# Fitting a minibinder to a DUF262 protein, side chain by side chain

The surface in question belongs to a DUF262 domain-containing protein from the Rhizobium/Agrobacterium group. It is a patchwork of loops and short strands, mixing exposed hydrophobic side chains with glycines and charged groups. A 64-residue minibinder covers it with its first and third helices.

Target sequence: MTSWFSPMSFGKQVDGTIRSLYYRLKDFRDDPSYSGLSGEARNGEWIMGFAIPPFQREHVWTDEQAIAFVNSARRGLPLGTYTFNSTMGMSEAARVDENGKVSYFGDLWLLDGMQRLTALQRFLDDEFAVEGKLWSEVDKVDQKFFLGNVHFGGYETNLVDENEMRLIYDSMNFGGTPHQEHERALPGAKR

Starting binder: SLDELNRERSRRARERFGIDVDFSDPESIARALGGDASPETLAEFARYAQSYLEVLAMYNAKMA

This is the structural model for those sequences.
Amino acid sequence: MTSWFSPMSFGKQVDGTIRSLYYRLKDFRDDPSYSGLSGEARNGEWIMGFAIPPFQREHVWTDEQAIAFVNSARRGLPLGTYTFNSTMGMSEAARVDENGKVSYFGDLWLLDGMQRLTALQRFLDDEFAVEGKLWSEVDKVDQKFFLGNVHFGGYETNLVDENEMRLIYDSMNFGGTPHQEHERALPGAKR
Amino acid sequence: SLDELNRERSRRARERFGIDVDFSDPESIARALGGDASPETLAEFARYAQSYLEVLAMYNAKMA
Repeated sequence: MTSWFSPMSFGKQVDGTIRSLYYRLKDFRDDPSYSGLSGEARNGEWIMGFAIPPFQREHVWTDEQAIAFVNSARRGLPLGTYTFNSTMGMSEAARVDENGKVSYFGDLWLLDGMQRLTALQRFLDDEFAVEGKLWSEVDKVDQKFFLGNVHFGGYETNLVDENEMRLIYDSMNFGGTPHQEHERALPGAKR
Repeated sequence: SLDELNRERSRRARERFGIDVDFSDPESIARALGGDASPETLAEFARYAQSYLEVLAMYNAKMA
């Protein structure tokens, strides 16, 4: 018999603005060994310095949805949180191969927020414009304010069991009630 | 490599604990354990540092 309160993992809130994610992406790109220590990414895919686990859904956002997300960010609207797993502090996740390479199973696996983080990365990479400007075309003062004042925090889990990670993924990505177009406050029409 | 591990361990310690430490330097680790962080943060960091020693033991056993 287990307690009614039976958490799968103790998580930590990781407070931050988009600046933290911006520099995480830069750190990831500047040090290629970084990805060699983390767990395996599906097809080698990393988003904002987080590895895409094998059970993560496909990229399904349209460009319109990605643009809308970044537009919400520049307007200062709440962006929610993303969720990632971390195992670097957990020796039971560590592996050492025949060549002395150390890796950590499940480390930096992105459990929730892939679509939103992908949209942010794509904008920072100039892949689409928002309000007529690519990221590189945004005035430097506005870039600083965007990075420093738009909150997008994370939630860190510390799981070593893939089945538990899959359960968290399912709960966060498929546990809600989908909305239909007629339920939107401003359906389709301009004016 | 151990150099890669030490760099990433040090980087994450700064991110997770606000602790400036160099995992390639045992004296840096000792200073961090005796530093000014809160007791809760130091306890978490100590556990993090202990896990590093366990991985070093795995590395040494494998590379023997």

Every structure and binding effect here is inferred by computation, not observed in an experiment. Each step mutates the binder and compares it with the reference, the best design so far.

## Step 1: E8D+R9Y+E15Q

Q: Binder E8 touches target Y34, L37 and M88, R9 hydrogen-bonds to target M88 and Y104, and E15 pairs with target R24 near D27. What does E8D+R9Y+E15Q do?

A: It gives a predicted gain and becomes the reference. D8 hydrogen-bonds to target S33, though close to acidic D31, and Y9 rests on M88. Q15 hydrogen-bonds to both R24 and D27, so relief of charge repulsion may contribute.

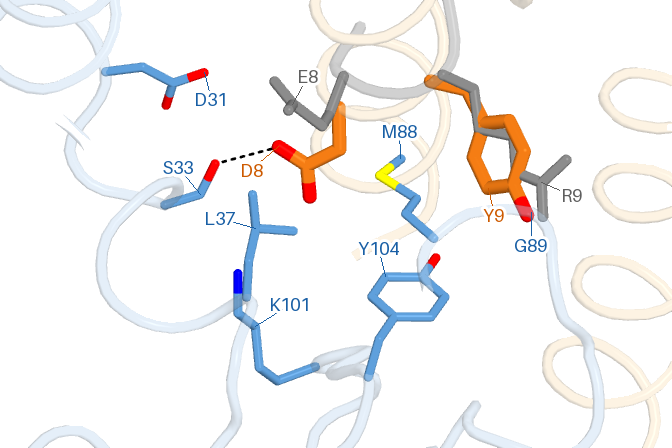
E8D and R9Y near target D31, S33 and M88, with old side chains gray, new ones orange and target residues blue. Here and below, any dashes link polar atoms that lie close in one sampled model; the text follows the consensus of the predictions, so the two can differ.

## Step 2: S10D+Y48F

Q: Binder S10 has no lasting target contact, and Y48 lies against target G89. How does S10D+Y48F fare?

A: The pair is predicted to be beneficial and is carried forward. D10 stays clear, while F48 touches target M88 as well as G89. A ring without a hydroxyl may suit this nonpolar spot, although neither mutation is tried alone.

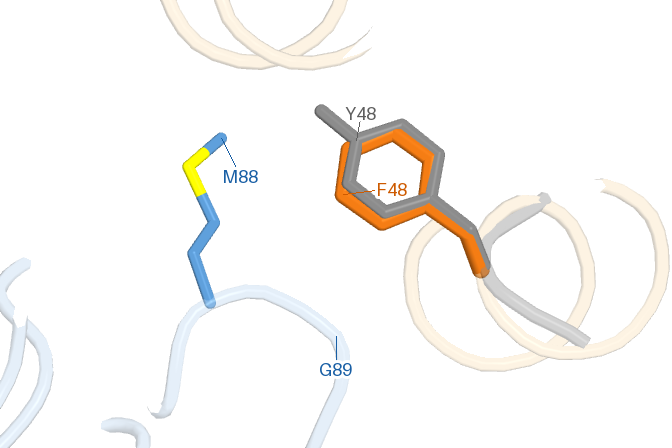
Y48F beside target M88 and G89.

## Step 3: E4K+D8N+E44L

Q: Binder E4 touches target S33, D8 meets L37 and M88 near D31, and E44 forms a salt bridge with target K12. What about E4K+D8N+E44L?

A: This is a predicted loss, so the reference stands. K4 still touches target S33, and N8 hydrogen-bonds to its backbone. L44 cannot pair with K12, and binder R14 and Q15 let go of target D27. These broken polar links may explain it.

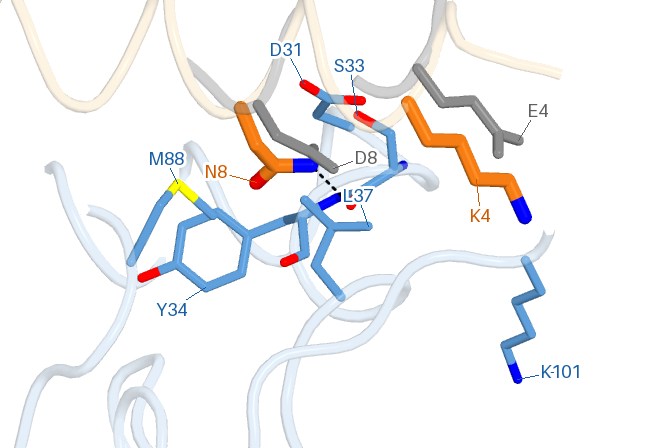
D8N and E4K near target D31, S33 and L37.

## Step 4: D8L+Q15L

Q: Binder D8 borders target L37 and M88, while Q15 hydrogen-bonds to target D27. What happens with D8L+Q15L?

A: By the model, the variant is far less likely to bind. L8 nestles against target Y34 and L37, but L15 loses contact. Leucine cannot replace glutamine's hydrogen bond, which may be part of the cost.

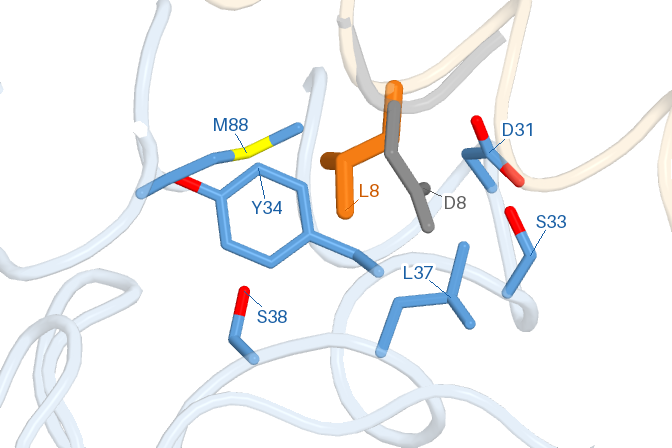
D8L beside target Y34 and L37.

## Step 5: E4D+F48P

Q: Binder E4 leans on target S33, and F48 covers M88 and G89. Where does E4D+F48P lead?

A: To a large predicted loss, with no reliable placement of the binder. Proline removes the ring and lacks the backbone NH that a helix needs, making F48P the likelier cause.

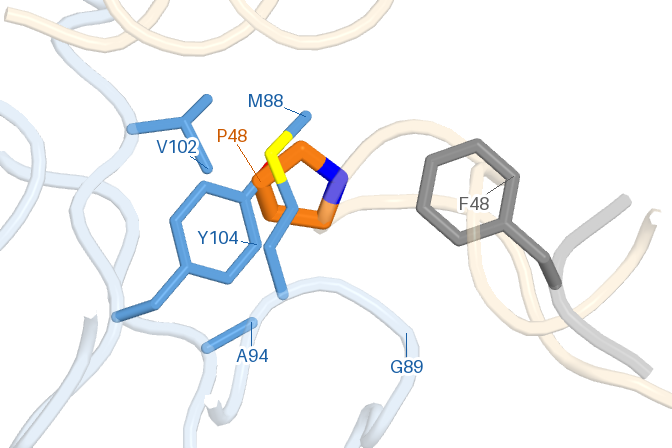
F48P near target M88 and G89, with the variant laid onto the earlier pose.

## Step 6: R14S+V55T+M58E

Q: Binder R14 pairs with target D27, V55 touches S91 and A94, and M58 also meets A94. What is the effect of R14S+V55T+M58E?

A: It is predicted to be strongly deleterious. S14 loses the salt bridge, T55 only grazes target A94, V102 and Y104, and E58 lies against V96. Polar groups probably suit this hydrophobic patch poorly, though the lost bridge could matter too.

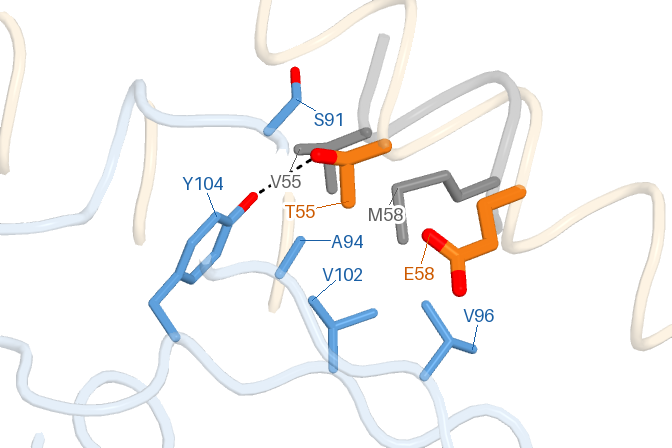
V55T and M58E facing target A94, V96 and V102.

## Step 7: R11L+K62R

Q: Binder R11 touches target D27 and Y34 and pairs with D31, while K62 rests on target V96. How does R11L+K62R compare?

A: The predicted loss is large. R62 adds contacts with target D97 and E98, but L11 keeps only Y34, and binder R14 parts from D27. Leaving the target's aspartates without their partners may outweigh the additions.

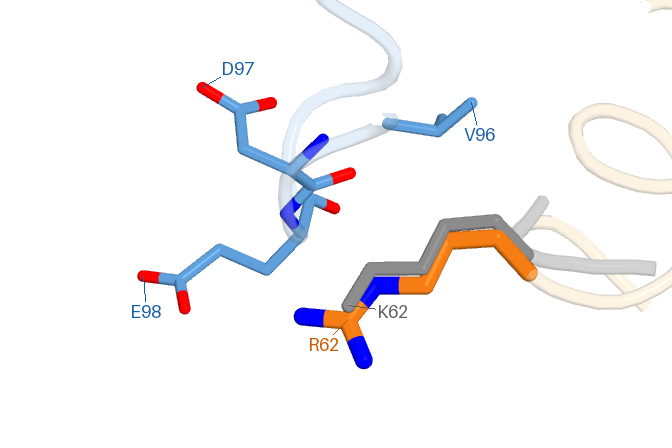
K62R alongside target V96, D97 and E98.

## Step 8: Y9M+S51R

Q: Binder Y9 touches target M88, and S51 sits against G89. What comes of Y9M+S51R?

A: Binding is far less likely, by the model, and the binder's position becomes uncertain. Arginine may be too bulky where the helix passes close to the target's backbone, but losing the tyrosine ring could also contribute.

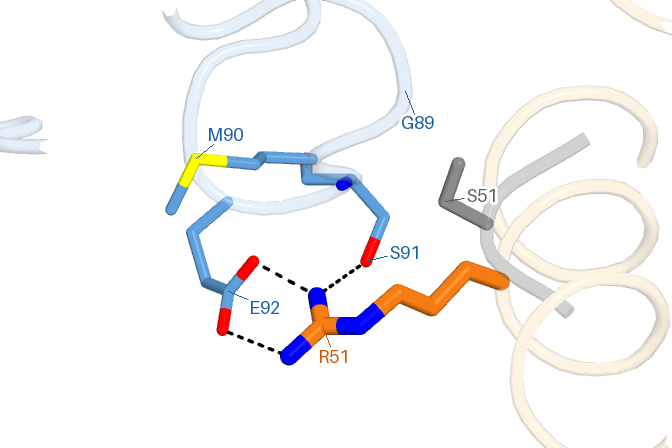
S51R by target G89, M90 and S91.

## Step 9: D8Q+M63V

Q: Binder D8 sits by target D31, L37 and M88, and M63 reaches N99 and G100. What does D8Q+M63V bring?

A: A large predicted loss. Q8 hydrogen-bonds to target D31 and S33, but V63 seems too short to reach its loop. As with N8 and L8, binder S1 loses a backbone hydrogen bond to target G100. None of these variants benefits overall despite removing the like charge beside D31.

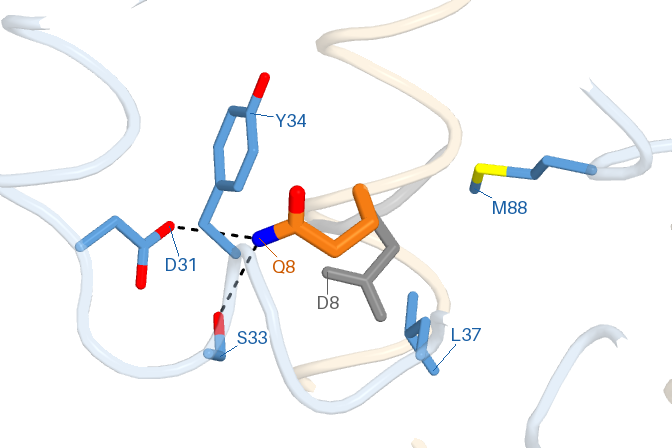
D8Q near target D31, S33 and M88.

## Step 10: L5Y+R12M

Q: Binder L5 brushes target V102 and Y104. R12 hydrogen-bonds to target S86, pairs with D107 and touches M88 and L108. What follows from L5Y+R12M?

A: The design is more likely to bind, by the model, and becomes the reference. The binder shifts, with Y5 on target V102 and M12 on G36, L37 and M88. Binder D8 now pairs with target K101, Y9 reaches L37 and V102, and R16 takes over D107. The likely benefit is fuller hydrophobic packing with that aspartate still paired.

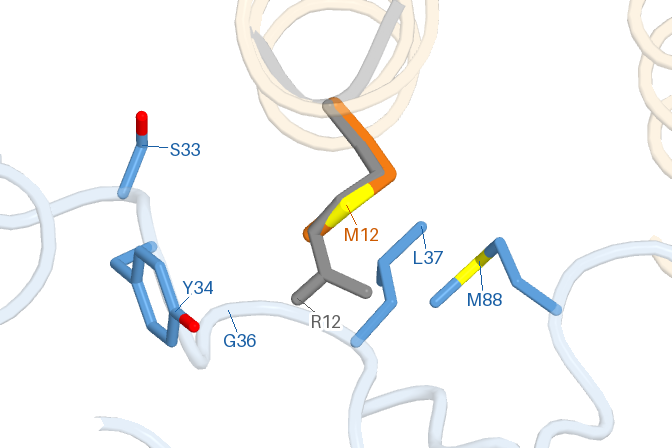
R12M near target G36, L37 and M88, with the old binder laid onto the new pose.

## Step 11: Y5L+R16K

Q: Binder Y5 lies on target V102. R16 pairs with target D107, hydrogen-bonds to S38 and touches M88 and L108. How does Y5L+R16K do?

A: The model predicts a large loss. The binder shifts again, L5 and K16 make only glancing contacts, and the D8 bridge to target K101 disappears. Lysine keeps the charge but apparently cannot reproduce arginine's network, and the smaller leucine may share responsibility.

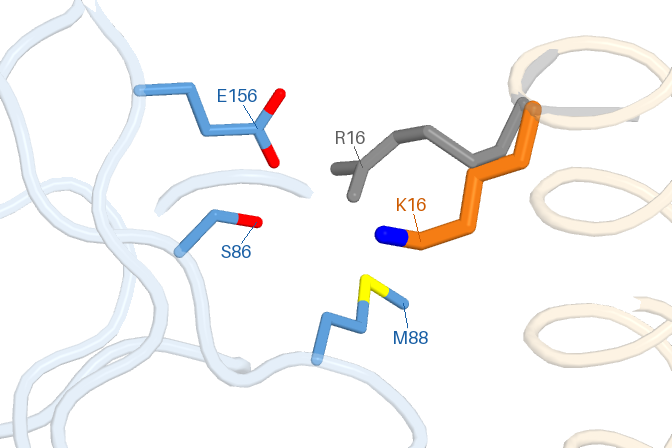
R16K near target S86 and M88, with the old binder laid onto the new pose.

## Step 12: E44R+S51N

Q: Binder E44 pairs with target K12, while S51 touches G89 and hydrogen-bonds to S91 and Y104. What about E44R+S51N?

A: These mutations are predicted to be highly deleterious. N51 keeps the serine's partners. R44 finds target E156 but puts a positive charge beside K12, which points toward the charge reversal as a cause.

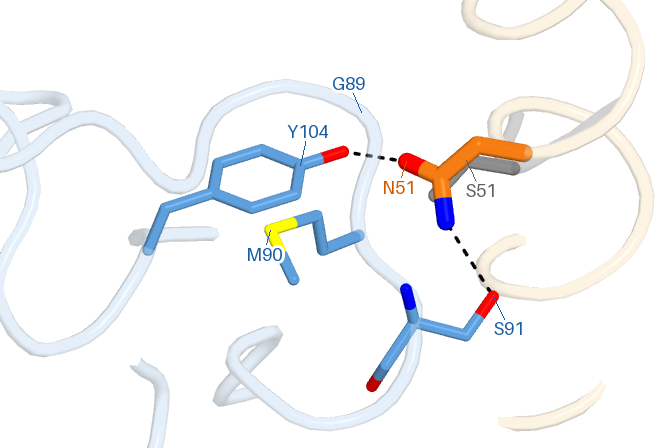
S51N among target G89, S91 and Y104.

## Step 13: M12R+Q15R+N60L

Q: Binder M12 touches target G36, L37 and M88, Q15 now meets Y34, and N60 has no regular partner. What does M12R+Q15R+N60L change?

A: It brings a large predicted loss, and no dependable complex emerges. Earlier references carry R12, so any mismatch there probably depends on the shifted arrangement or the added R15. There are no contacts to settle it.

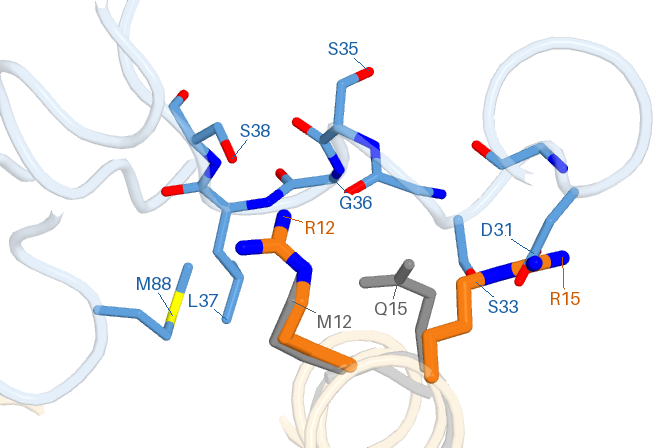
M12R and Q15R near target Y34, L37 and M88, with the variant laid onto the earlier pose.

## Step 14: R16S+R47W

Q: Binder R16 engages target S38, M88, D107 and L108, whereas R47 skims G89 and M90. How does R16S+R47W fare?

A: The variant is much less likely to bind, by the model, which cannot dock it convincingly. Serine has neither arginine's reach nor its charge, consistent with step 11, although bulky W47 might also interfere.

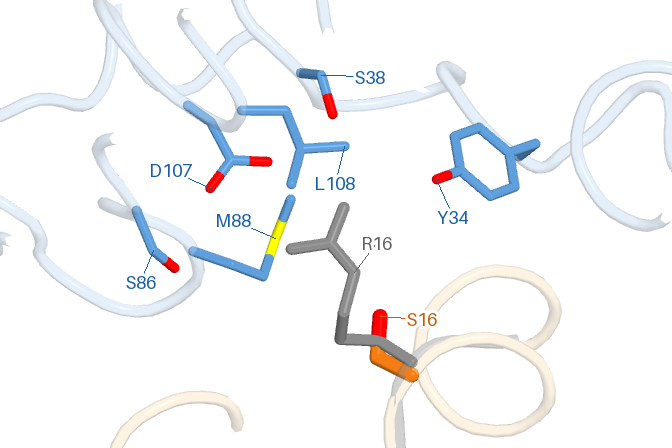
R16S near target S38, D107 and L108, with the variant laid onto the earlier pose.

## Step 15: M58A+Y59A

Q: Binder M58 touches target V96, and Y59 lies over G100. What is the result of M58A+Y59A?

A: A predicted loss. Neither alanine holds a target contact, and binder V55 slips off target A94. The larger side chains probably help seat this end of the helix.

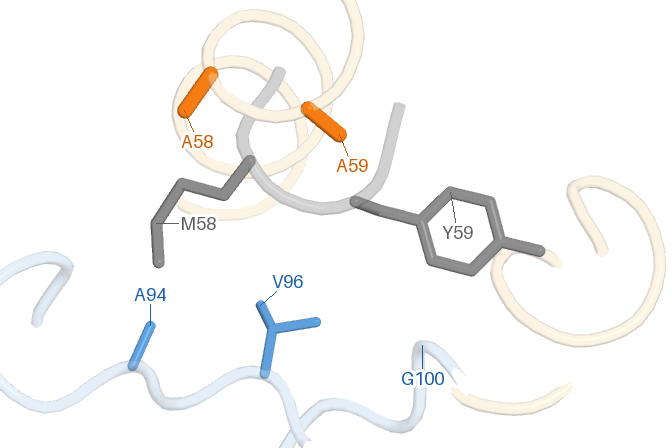
M58A and Y59A opposite target A94, V96 and G100.

## What this target wants

The best design comes from step 10 and carries L5Y+E8D+R9Y+S10D+R12M+E15Q+Y48F. It is far more likely to bind than the start, by the model, and its predicted interface is confident.

Final binder: SLDEYNRDYDRMARQRFGIDVDFSDPESIARALGGDASPETLAEFARFAQSYLEVLAMYNAKMA

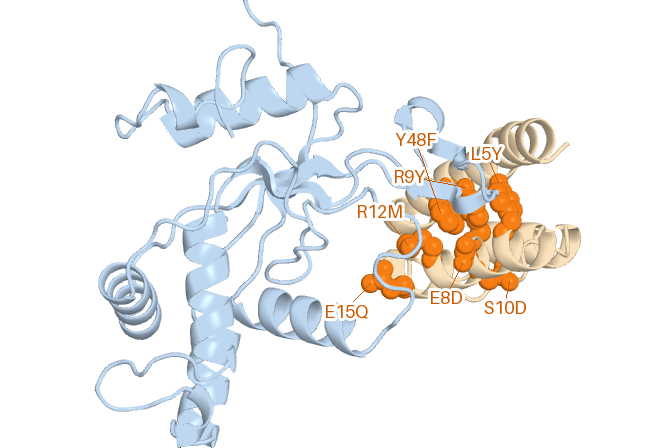
The final complex, with the target pale blue, the binder pale orange and the mutated side chains as orange spheres.

The predictions favor hydrophobic cover for target L37, M88 and V102, supplied by aromatic rings at binder positions 5, 9 and 48 and methionine at 12. Along the third helix, they favor nonpolar V55 and long or bulky side chains at 58, 59 and 63, facing the target from A94 to V102.

Around that core, they favor matched charges: binder D8 with target K101, R16 with D107, and E44 with K12. A small polar residue at binder position 51 suits target S91 and Y104.

The predictions argue against proline at binder position 48, a positive charge facing target K12, polar replacements at 55 and 58, and shortening R16. Since mutations always come in groups here, each preference remains an inference.